# Fitting a minibinder to a loop-rich site on a BON domain protein

How can a small helical protein grip a surface made mostly of loops? At this site, aromatic rings and exposed backbone lie beside both acidic and basic side chains. A binder has to cover the rings while finding partners for the polar groups that it takes away from water.

The target is a BON domain-containing protein from Cyanophyceae, and the sequence used may be just one domain of it.

Target sequence: MGALMKSLITTGQTVSGVCYGYGALAVAPTHADAWFQAIPPERVGLGGEYDHHGLVKRVHLAFQHAVGNDAIAHLSIRQRGSVLILHGRVASQALLDQLIHIAMQVEGMTNLEIRDVVIRPAAS

Starting binder, 72 residues: DEEERELARLSKKFLKFIDKLLKEPLSPIAQRNLRSFKATFIKNVKDLEEFYEFERDLYSMFDPRFLEAVLQ

Computed backbone of the complex, before any changes:
Amino acid sequence: MGALMKSLITTGQTVSGVCYGYGALAVAPTHADAWFQAIPPERVGLGGEYDHHGLVKRVHLAFQHAVGNDAIAHLSIRQRGSVLILHGRVASQALLDQLIHIAMQVEGMTNLEIRDVVIRPAAS
Amino acid sequence: DEEERELARLSKKFLKFIDKLLKEPLSPIAQRNLRSFKATFIKNVKDLEEFYEFERDLYSMFDPRFLEAVLQ
Repeated sequence: MGALMKSLITTGQTVSGVCYGYGALAVAPTHADAWFQAIPPERVGLGGEYDHHGLVKRVHLAFQHAVGNDAIAHLSIRQRGSVLILHGRVASQALLDQLIHIAMQVEGMTNLEIRDVVIRPAAS
Repeated sequence: DEEERELARLSKKFLKFIDKLLKEPLSPIAQRNLRSFKATFIKNVKDLEEFYEFERDLYSMFDPRFLEAVLQ
């Protein structure tokens, strides 16, 4: 069983495709400001204020906490709007599946694009 | 090139608009987020597609009636 909704293709040791997330609704501010409404969920930074790259920063932090920096050292993570784009390489399909699962839990993402992620086991 | 010139033109107008918004009597939270928005925009905008993402963000964060009034 993969992500909630995904369309992934594996050719050799390369994975590409798209995983669709649920996204999140913007949360209205708790203060009484007639003109300021909410920060789009993909733009919520690590400190809770507006950050154009808030989503990718929150995902990167979640990856670091779950699997450590070494596991993602060769993975590139980019943000375009509410879409995350992964490319690079990871040591196993199991690790990639775990990272996809983690990313899909982060508030504000609508799509996770896997662009030619190479599965390359560590040397031994 | 033509896209870079258009981006520069749009960015200049957008920054003037943001500066007008910052002169309004906004709450401290609204002020901090608008200042962060401006700083992030200046640092990160690289192409027209990204410019329109910033524009969409601004219109999502503030009441459209307020934005239209300040634009006038």

Every structure and binding outcome here comes from computation, with no experimental measurement behind it. Each step makes two mutations in the running best, initially the starting design, so one mutation can seldom take the credit or blame alone.

## Step 1: R32→H and E49→I

Binder R32, in helix 2, forms a salt bridge with target E49, while the binder's own E49, in helix 3, rests against target R80. The mutations make them histidine and isoleucine.

In silico, the variant's affinity is on par with the running best, which stays. H32 only grazes target E49, and I49 only grazes R80. These charge pairings seem dispensable, perhaps because water competes well for exposed charges.

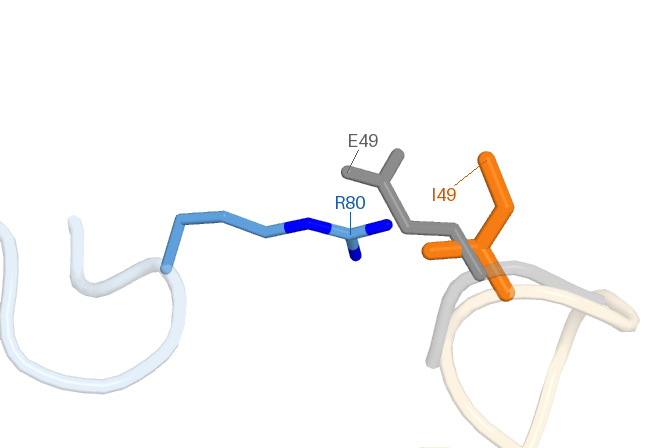
Binder E49→I beside target R80, with the old side chain gray, the new one orange and target residues blue. These views use one predicted model apiece and draw its polar contacts as dashes; some don't hold up in repeat predictions, and the text doesn't count them.

## Step 2: N33→G and E50→P

Binder N33, in helix 2, packs against target F36 and I39 and hydrogen-bonds to the backbone of Y50. Binder E50, in helix 3, brushes target H52, H53 and R80. They become glycine and proline.

For this variant, the interface is predicted to bind far worse, and both mutations are dropped. The model finds no reliable placement for the binder. Glycine removes a side chain that both packs and hydrogen-bonds, and proline can disrupt a helix, so either could be responsible.

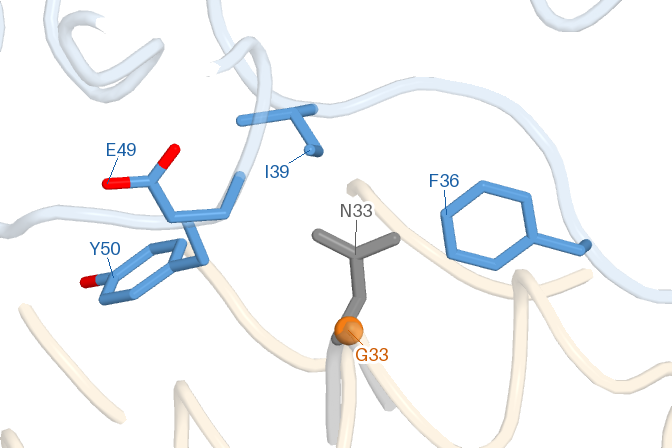
Binder N33→G with target F36, I39, E49 and Y50.

## Step 3: A30→R and T40→V

Both positions lie in binder helix 2. A30, which becomes arginine, sits against target F36. T40, which becomes valine, lightly touches target Y50 and H52.

By the calculations, the pair appears to compromise binding severely and is discarded. No trustworthy bound structure emerges. Arginine may be too large for the space beside F36, or valine may lack a hydroxyl needed near H52.

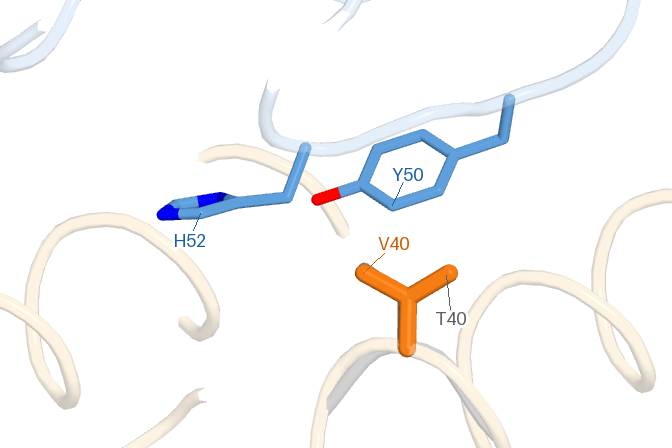
Binder T40→V with target Y50 and H52, the variant laid onto the earlier design's pose.

## Step 4: S36→A and N44→D

In binder helix 2, S36 hydrogen-bonds to the backbone of target Y50, and N44 packs against target H53. Alanine and aspartate replace them.

The mutant is classed as affinity-enhancing in the prediction and becomes the running best. D44 keeps the packing and adds a hydrogen bond to H53, despite lying near the like charge of target D51. A36 only skims target E49 and Y50, and binder S27 loses its backbone hydrogen bond to target D33. The new histidine bond and alanine's preference for helices plausibly outweigh the losses.

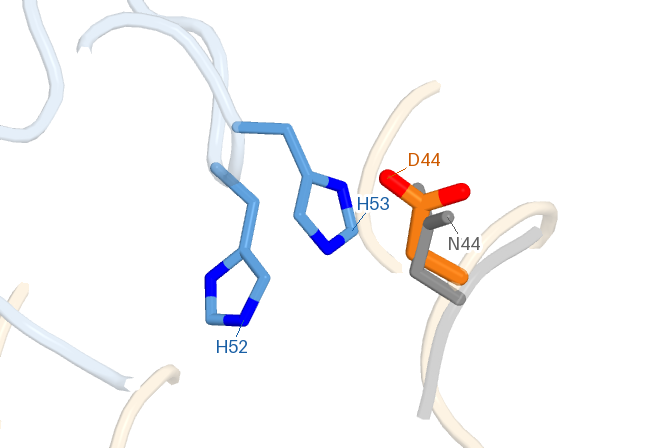
Binder N44→D with target H52 and H53.

## Step 5: I29→E and A36→S

Binder I29, in helix 2, lies against target F36 and becomes glutamate. Binder A36, in light contact with target E49 and Y50, returns to serine.

The predicted binding verdict is steady, so the running best stands. E29 still packs on F36, S36 touches its neighbors as lightly as alanine does, and binder S27 regains its backbone bond to target D33. Position 29 apparently need not be hydrophobic. Tolerance of serine hints that D44 matters more in step 4, although I29→E clouds the comparison.

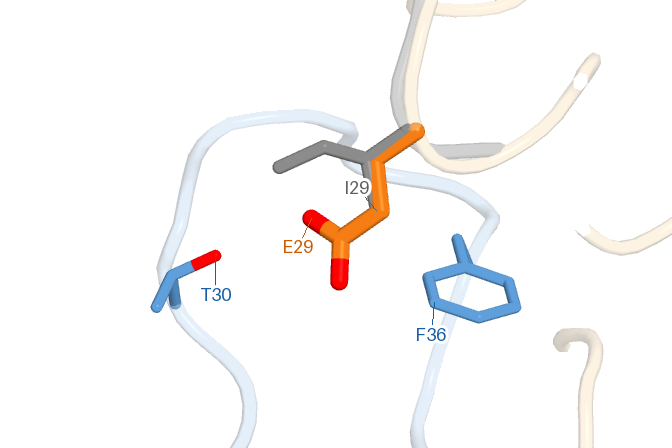
Binder I29→E with target T30 and F36.

## Step 6: D47→T and D57→Y

Binder D47, a loop residue without lasting target contact, becomes threonine. Binder D57, in helix 3, becomes tyrosine. That aspartate packs against target R43 and Y50, forming a salt bridge with the first and a hydrogen bond with the second, though target E42 is close by.

The variant's computed affinity falls far below the running best, and it is set aside. The model cannot dock it with confidence. D57→Y is the likelier cause, since it puts a bulky, neutral ring where a compact acid serves both R43 and Y50.

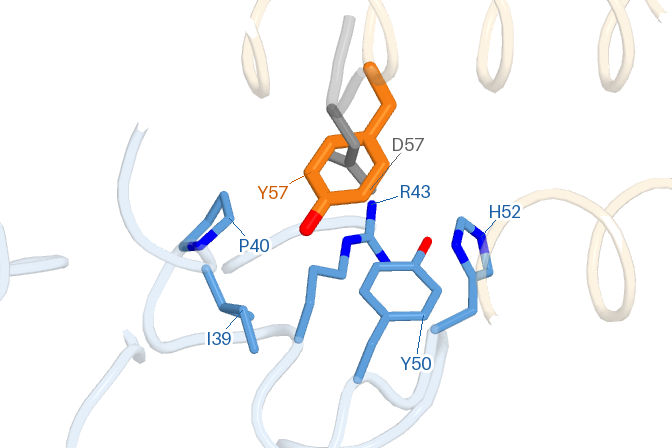
Binder D57→Y with target I39, P40, R43, Y50 and H52.

## Step 7: A36→G and D47→E

Binder A36, which skims target E49 and Y50, loses its methyl group. Binder D47, still without a stable partner, grows into glutamate.

The modelled interface binds worse, and neither mutation is kept. Neither new residue holds a target contact, and salt bridges disappear between binder R32 and target E49 and between binder E49 and target R80. Step 1 suggests that those are expendable, so a better explanation may be that glycine loosens helix 2.

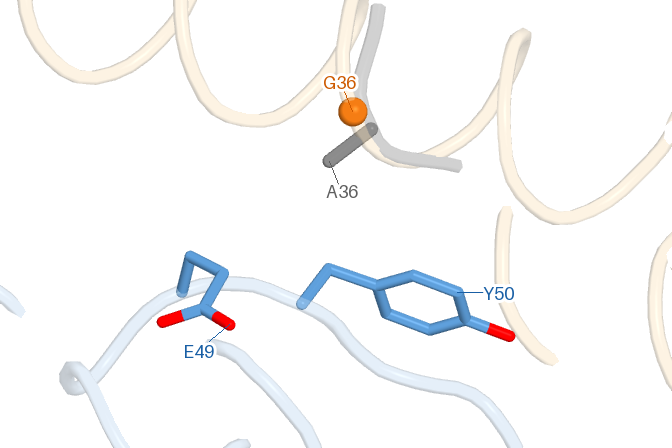
Binder A36→G with target E49 and Y50.

## Step 8: D44→S and E53→H

Binder D44, which packs on and hydrogen-bonds to target H53, becomes serine. Binder E53, in helix 3, forms a salt bridge with target R43 and becomes histidine.

In the model, the pair appears to weaken binding, leaving the running best in place. S44 hardly reaches target H53, and the binder's new H53 only brushes target R43, H52 and G81. Binder F54 also stops packing on target Y50. Removing either acid from its partner could account for the decline.

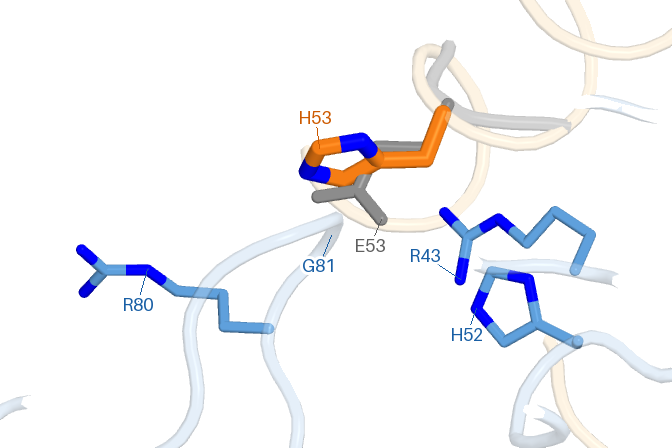
Binder E53→H with target R43, H52, R80 and G81.

## Step 9: D44→N and D63→S

Binder D44, the partner of target H53, reverts to asparagine. Binder D63, in the loop after helix 3, becomes serine; the aspartate packs against target W35 and shares a backbone-to-backbone hydrogen bond with it.

This mutant is predicted to be affinity-reducing and is not carried forward. N44 packs on H53 without the hydrogen bond, while S63 keeps the backbone bond but loses the packing. Binder F54 again leaves target Y50, though binder S27 recovers its backbone bond to target D33. Together with steps 4 and 8, this points toward aspartate at 44 without isolating its effect.

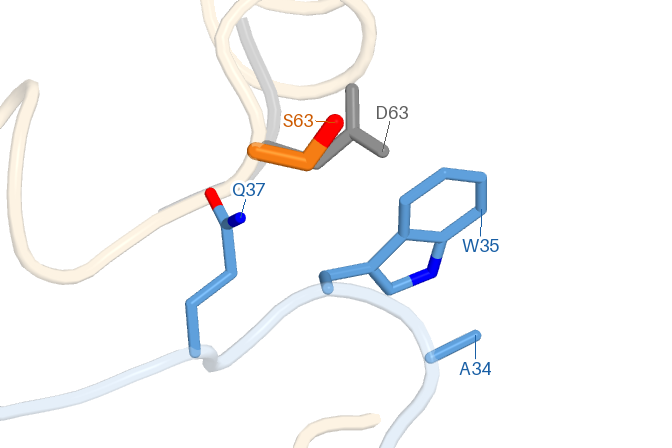
Binder D63→S with target A34, W35 and Q37.

## Step 10: D47→N and F62→Y

Both are binder loop positions. D47, with no persistent contact, becomes asparagine, and F62, packed against target W35 and F36, becomes tyrosine.

The computed verdict on binding is no real change, and the running best remains. N47 finds no partner, and Y62 packs only on F36. Binder E53 gains a hydrogen bond to target H52, while binder E49 loses its salt bridge to target R80. Retaining a ring against F36 may be enough at position 62.

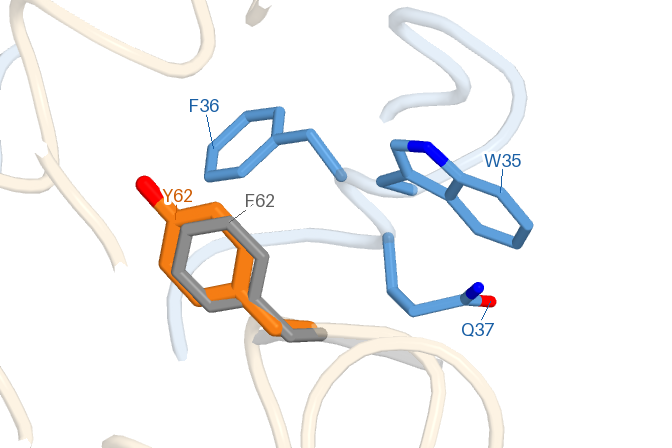
Binder F62→Y with target W35, F36 and Q37.

## Step 11: A30→G and V45→R

Binder A30, against target F36, shrinks to glycine. Binder V45, in the loop after helix 2 and without regular target contact, becomes arginine.

In silico, affinity improves, and this variant takes over as the running best. G30 scarcely touches F36, R45 has no steady partner, and binder F62 no longer packs on target W35. The contacts do not explain the gain. A preference for little bulk at 30 would fit step 3, but remains a guess.

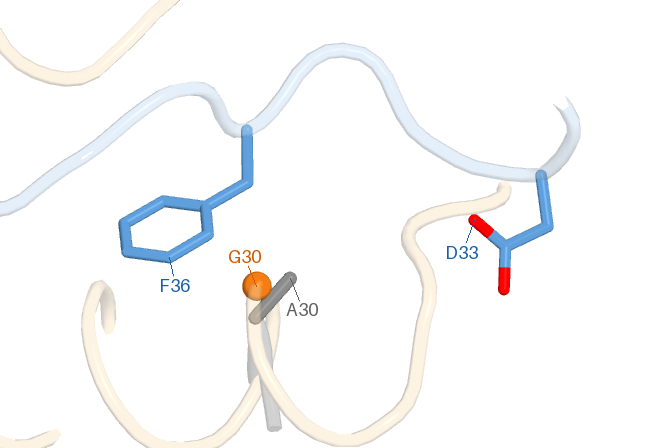
Binder A30→G with target D33 and F36.

## Step 12: N33→S and F66→H

Binder N33, which packs on target F36 and I39 and bonds to the Y50 backbone, becomes serine. Binder F66, in helix 4 against target W35, becomes histidine.

The interface is expected to bind much worse, and the pair is rejected. S33 retains only the F36 contact. H66 packs on target A34 and W35 and hydrogen-bonds to the A34 backbone. Elsewhere, binder E24 and F62 settle against target W35 and binder D57 bonds to target H52, but binder D44 and D57 lose their packing on target H53 and Y50, respectively. As in step 2, shortening N33 may remove an anchor, and the new contacts apparently cannot compensate.

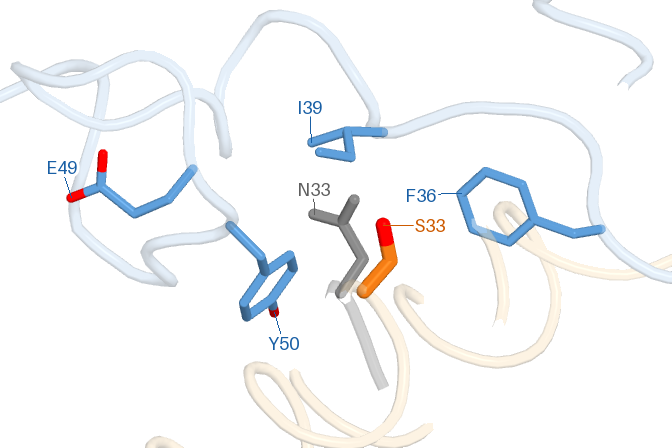
Binder N33→S with target F36, I39, E49 and Y50.

## Step 13: T40→S and S60→A

Binder T40, which now packs on target Y50 and H52, becomes serine. Binder S60, in helix 3, lightly touches target Q37, A38 and P40 and becomes alanine.

According to the prediction, the pair appears to boost binding, giving a new running best. S40 packs on Y50 and hydrogen-bonds to the H52 backbone, and binder D44 now packs on H52 too. A60 keeps the same faint contacts. Shedding threonine's methyl may let the hydroxyl reach the backbone, a bond that the valine of step 3 could not make. Alanine may also steady helix 3.

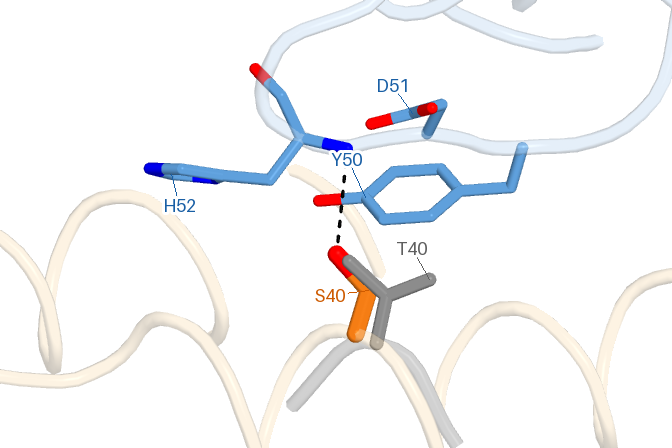
Binder T40→S with target Y50, D51 and H52.

## Step 14: E50→D and R65→K

Binder E50 now rests on target R80, and binder R65, in helix 4, grazes target W35. They become aspartate and lysine, each keeping its charge.

The computed classification is affinity-neutral, so the running best is retained. D50 forms a salt bridge with R80, and K65 has no lasting contact. Adding a bridge at this probably exposed arginine seems to bring little.

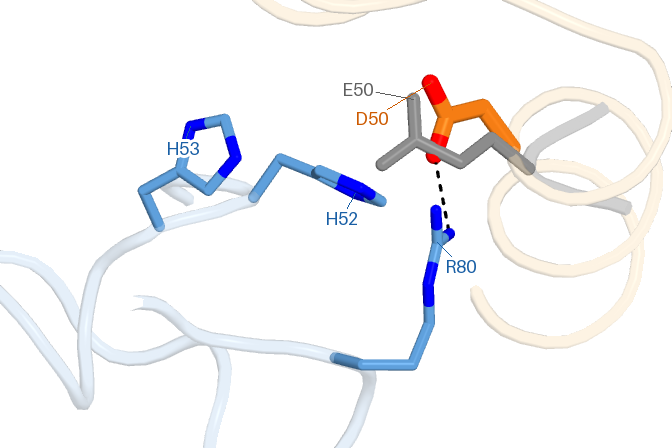
Binder E50→D with target H52, H53 and R80.

## Step 15: E53→V and F54→R

In binder helix 3, E53 forms salt bridges with target R43 and R80, and F54 packs against target Y50 and H52. Valine and arginine take their places.

The predicted verdict is that binding worsens sharply, and the mutations are abandoned. No dependable complex is obtained. The pair removes an acid and an aromatic contact while adding positive charge near the target's arginines, and any of these could hurt.

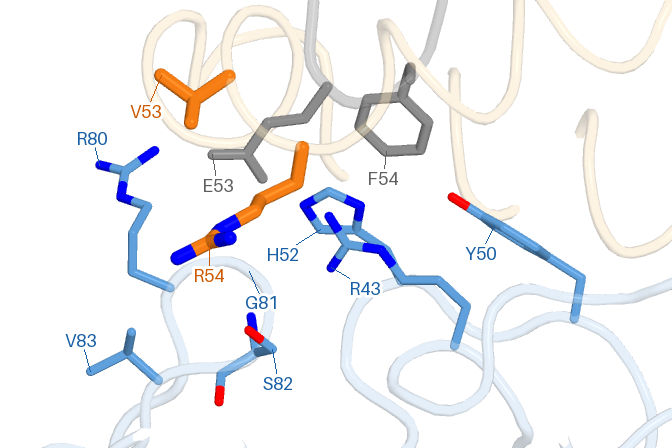
Binder F54→R and E53→V with target R43, Y50, H52 and R80, the variant laid onto the earlier design's pose.

## Step 16: A60→G and F62→Y

Binder A60, skimming target Q37, A38 and P40, becomes glycine. Binder F62, against target F36, becomes tyrosine.

Modelled affinity matches the running best, which is unchanged. G60 still brushes Q37 and A38, and Y62 packs on F36, as in step 10. Position 60 seems to contribute little, which indirectly favors T40→S as the source of the gain in step 13.

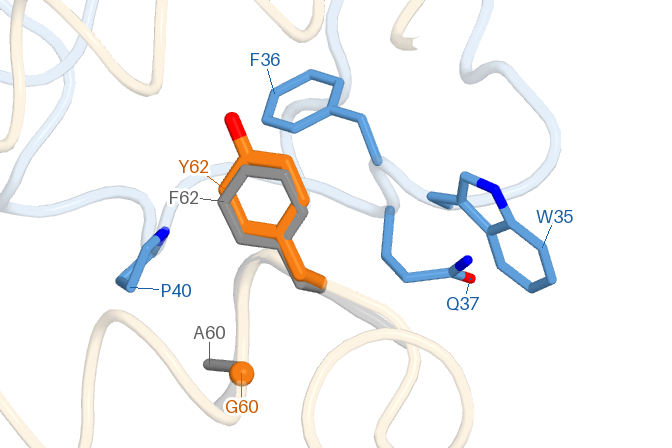
Binder F62→Y and A60→G with target W35, F36, Q37 and P40.

## What this target wants from a binder

The best design overall comes from step 13 and carries A30→G, S36→A, T40→S, N44→D, V45→R and S60→A. It is predicted to bind far better than the start, with a confidently modelled interface.

Final binder: DEEERELARLSKKFLKFIDKLLKEPLSPIGQRNLRAFKASFIKDRKDLEEFYEFERDLYAMFDPRFLEAVLQ

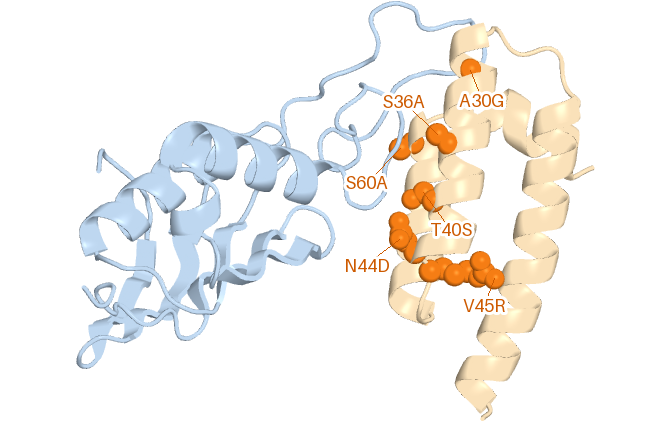
The whole final complex, with the target pale blue, the binder pale orange and side chains that differ from the start as orange spheres.

The predictions favor compact polar side chains along binder helix 2: asparagine at 33 and serine at 40 to bond with the backbone of target Y50 and H52, and aspartate at 44 for target H53. On helix 3, they favor acids at 53 and 57 facing target R43, with phenylalanine at 54 against target Y50 and H52.

Binder L26, M61, F62, D63 and F66 cover target W35 and F36, with backbone bonds from M61 to target Q37 and from D63 to W35. Tyrosine also serves at 62, and small residues suit 30 and 60. Binder positions 29, 32, 49 and 65 tolerate the replacements tried.

Bearing in mind that every mutation is judged in a pair, the predictions argue against shortening N33, removing the acids at 44, 53 or 57, and introducing arginine at 30 or 54, valine at 40, glycine at 36 or proline at 50.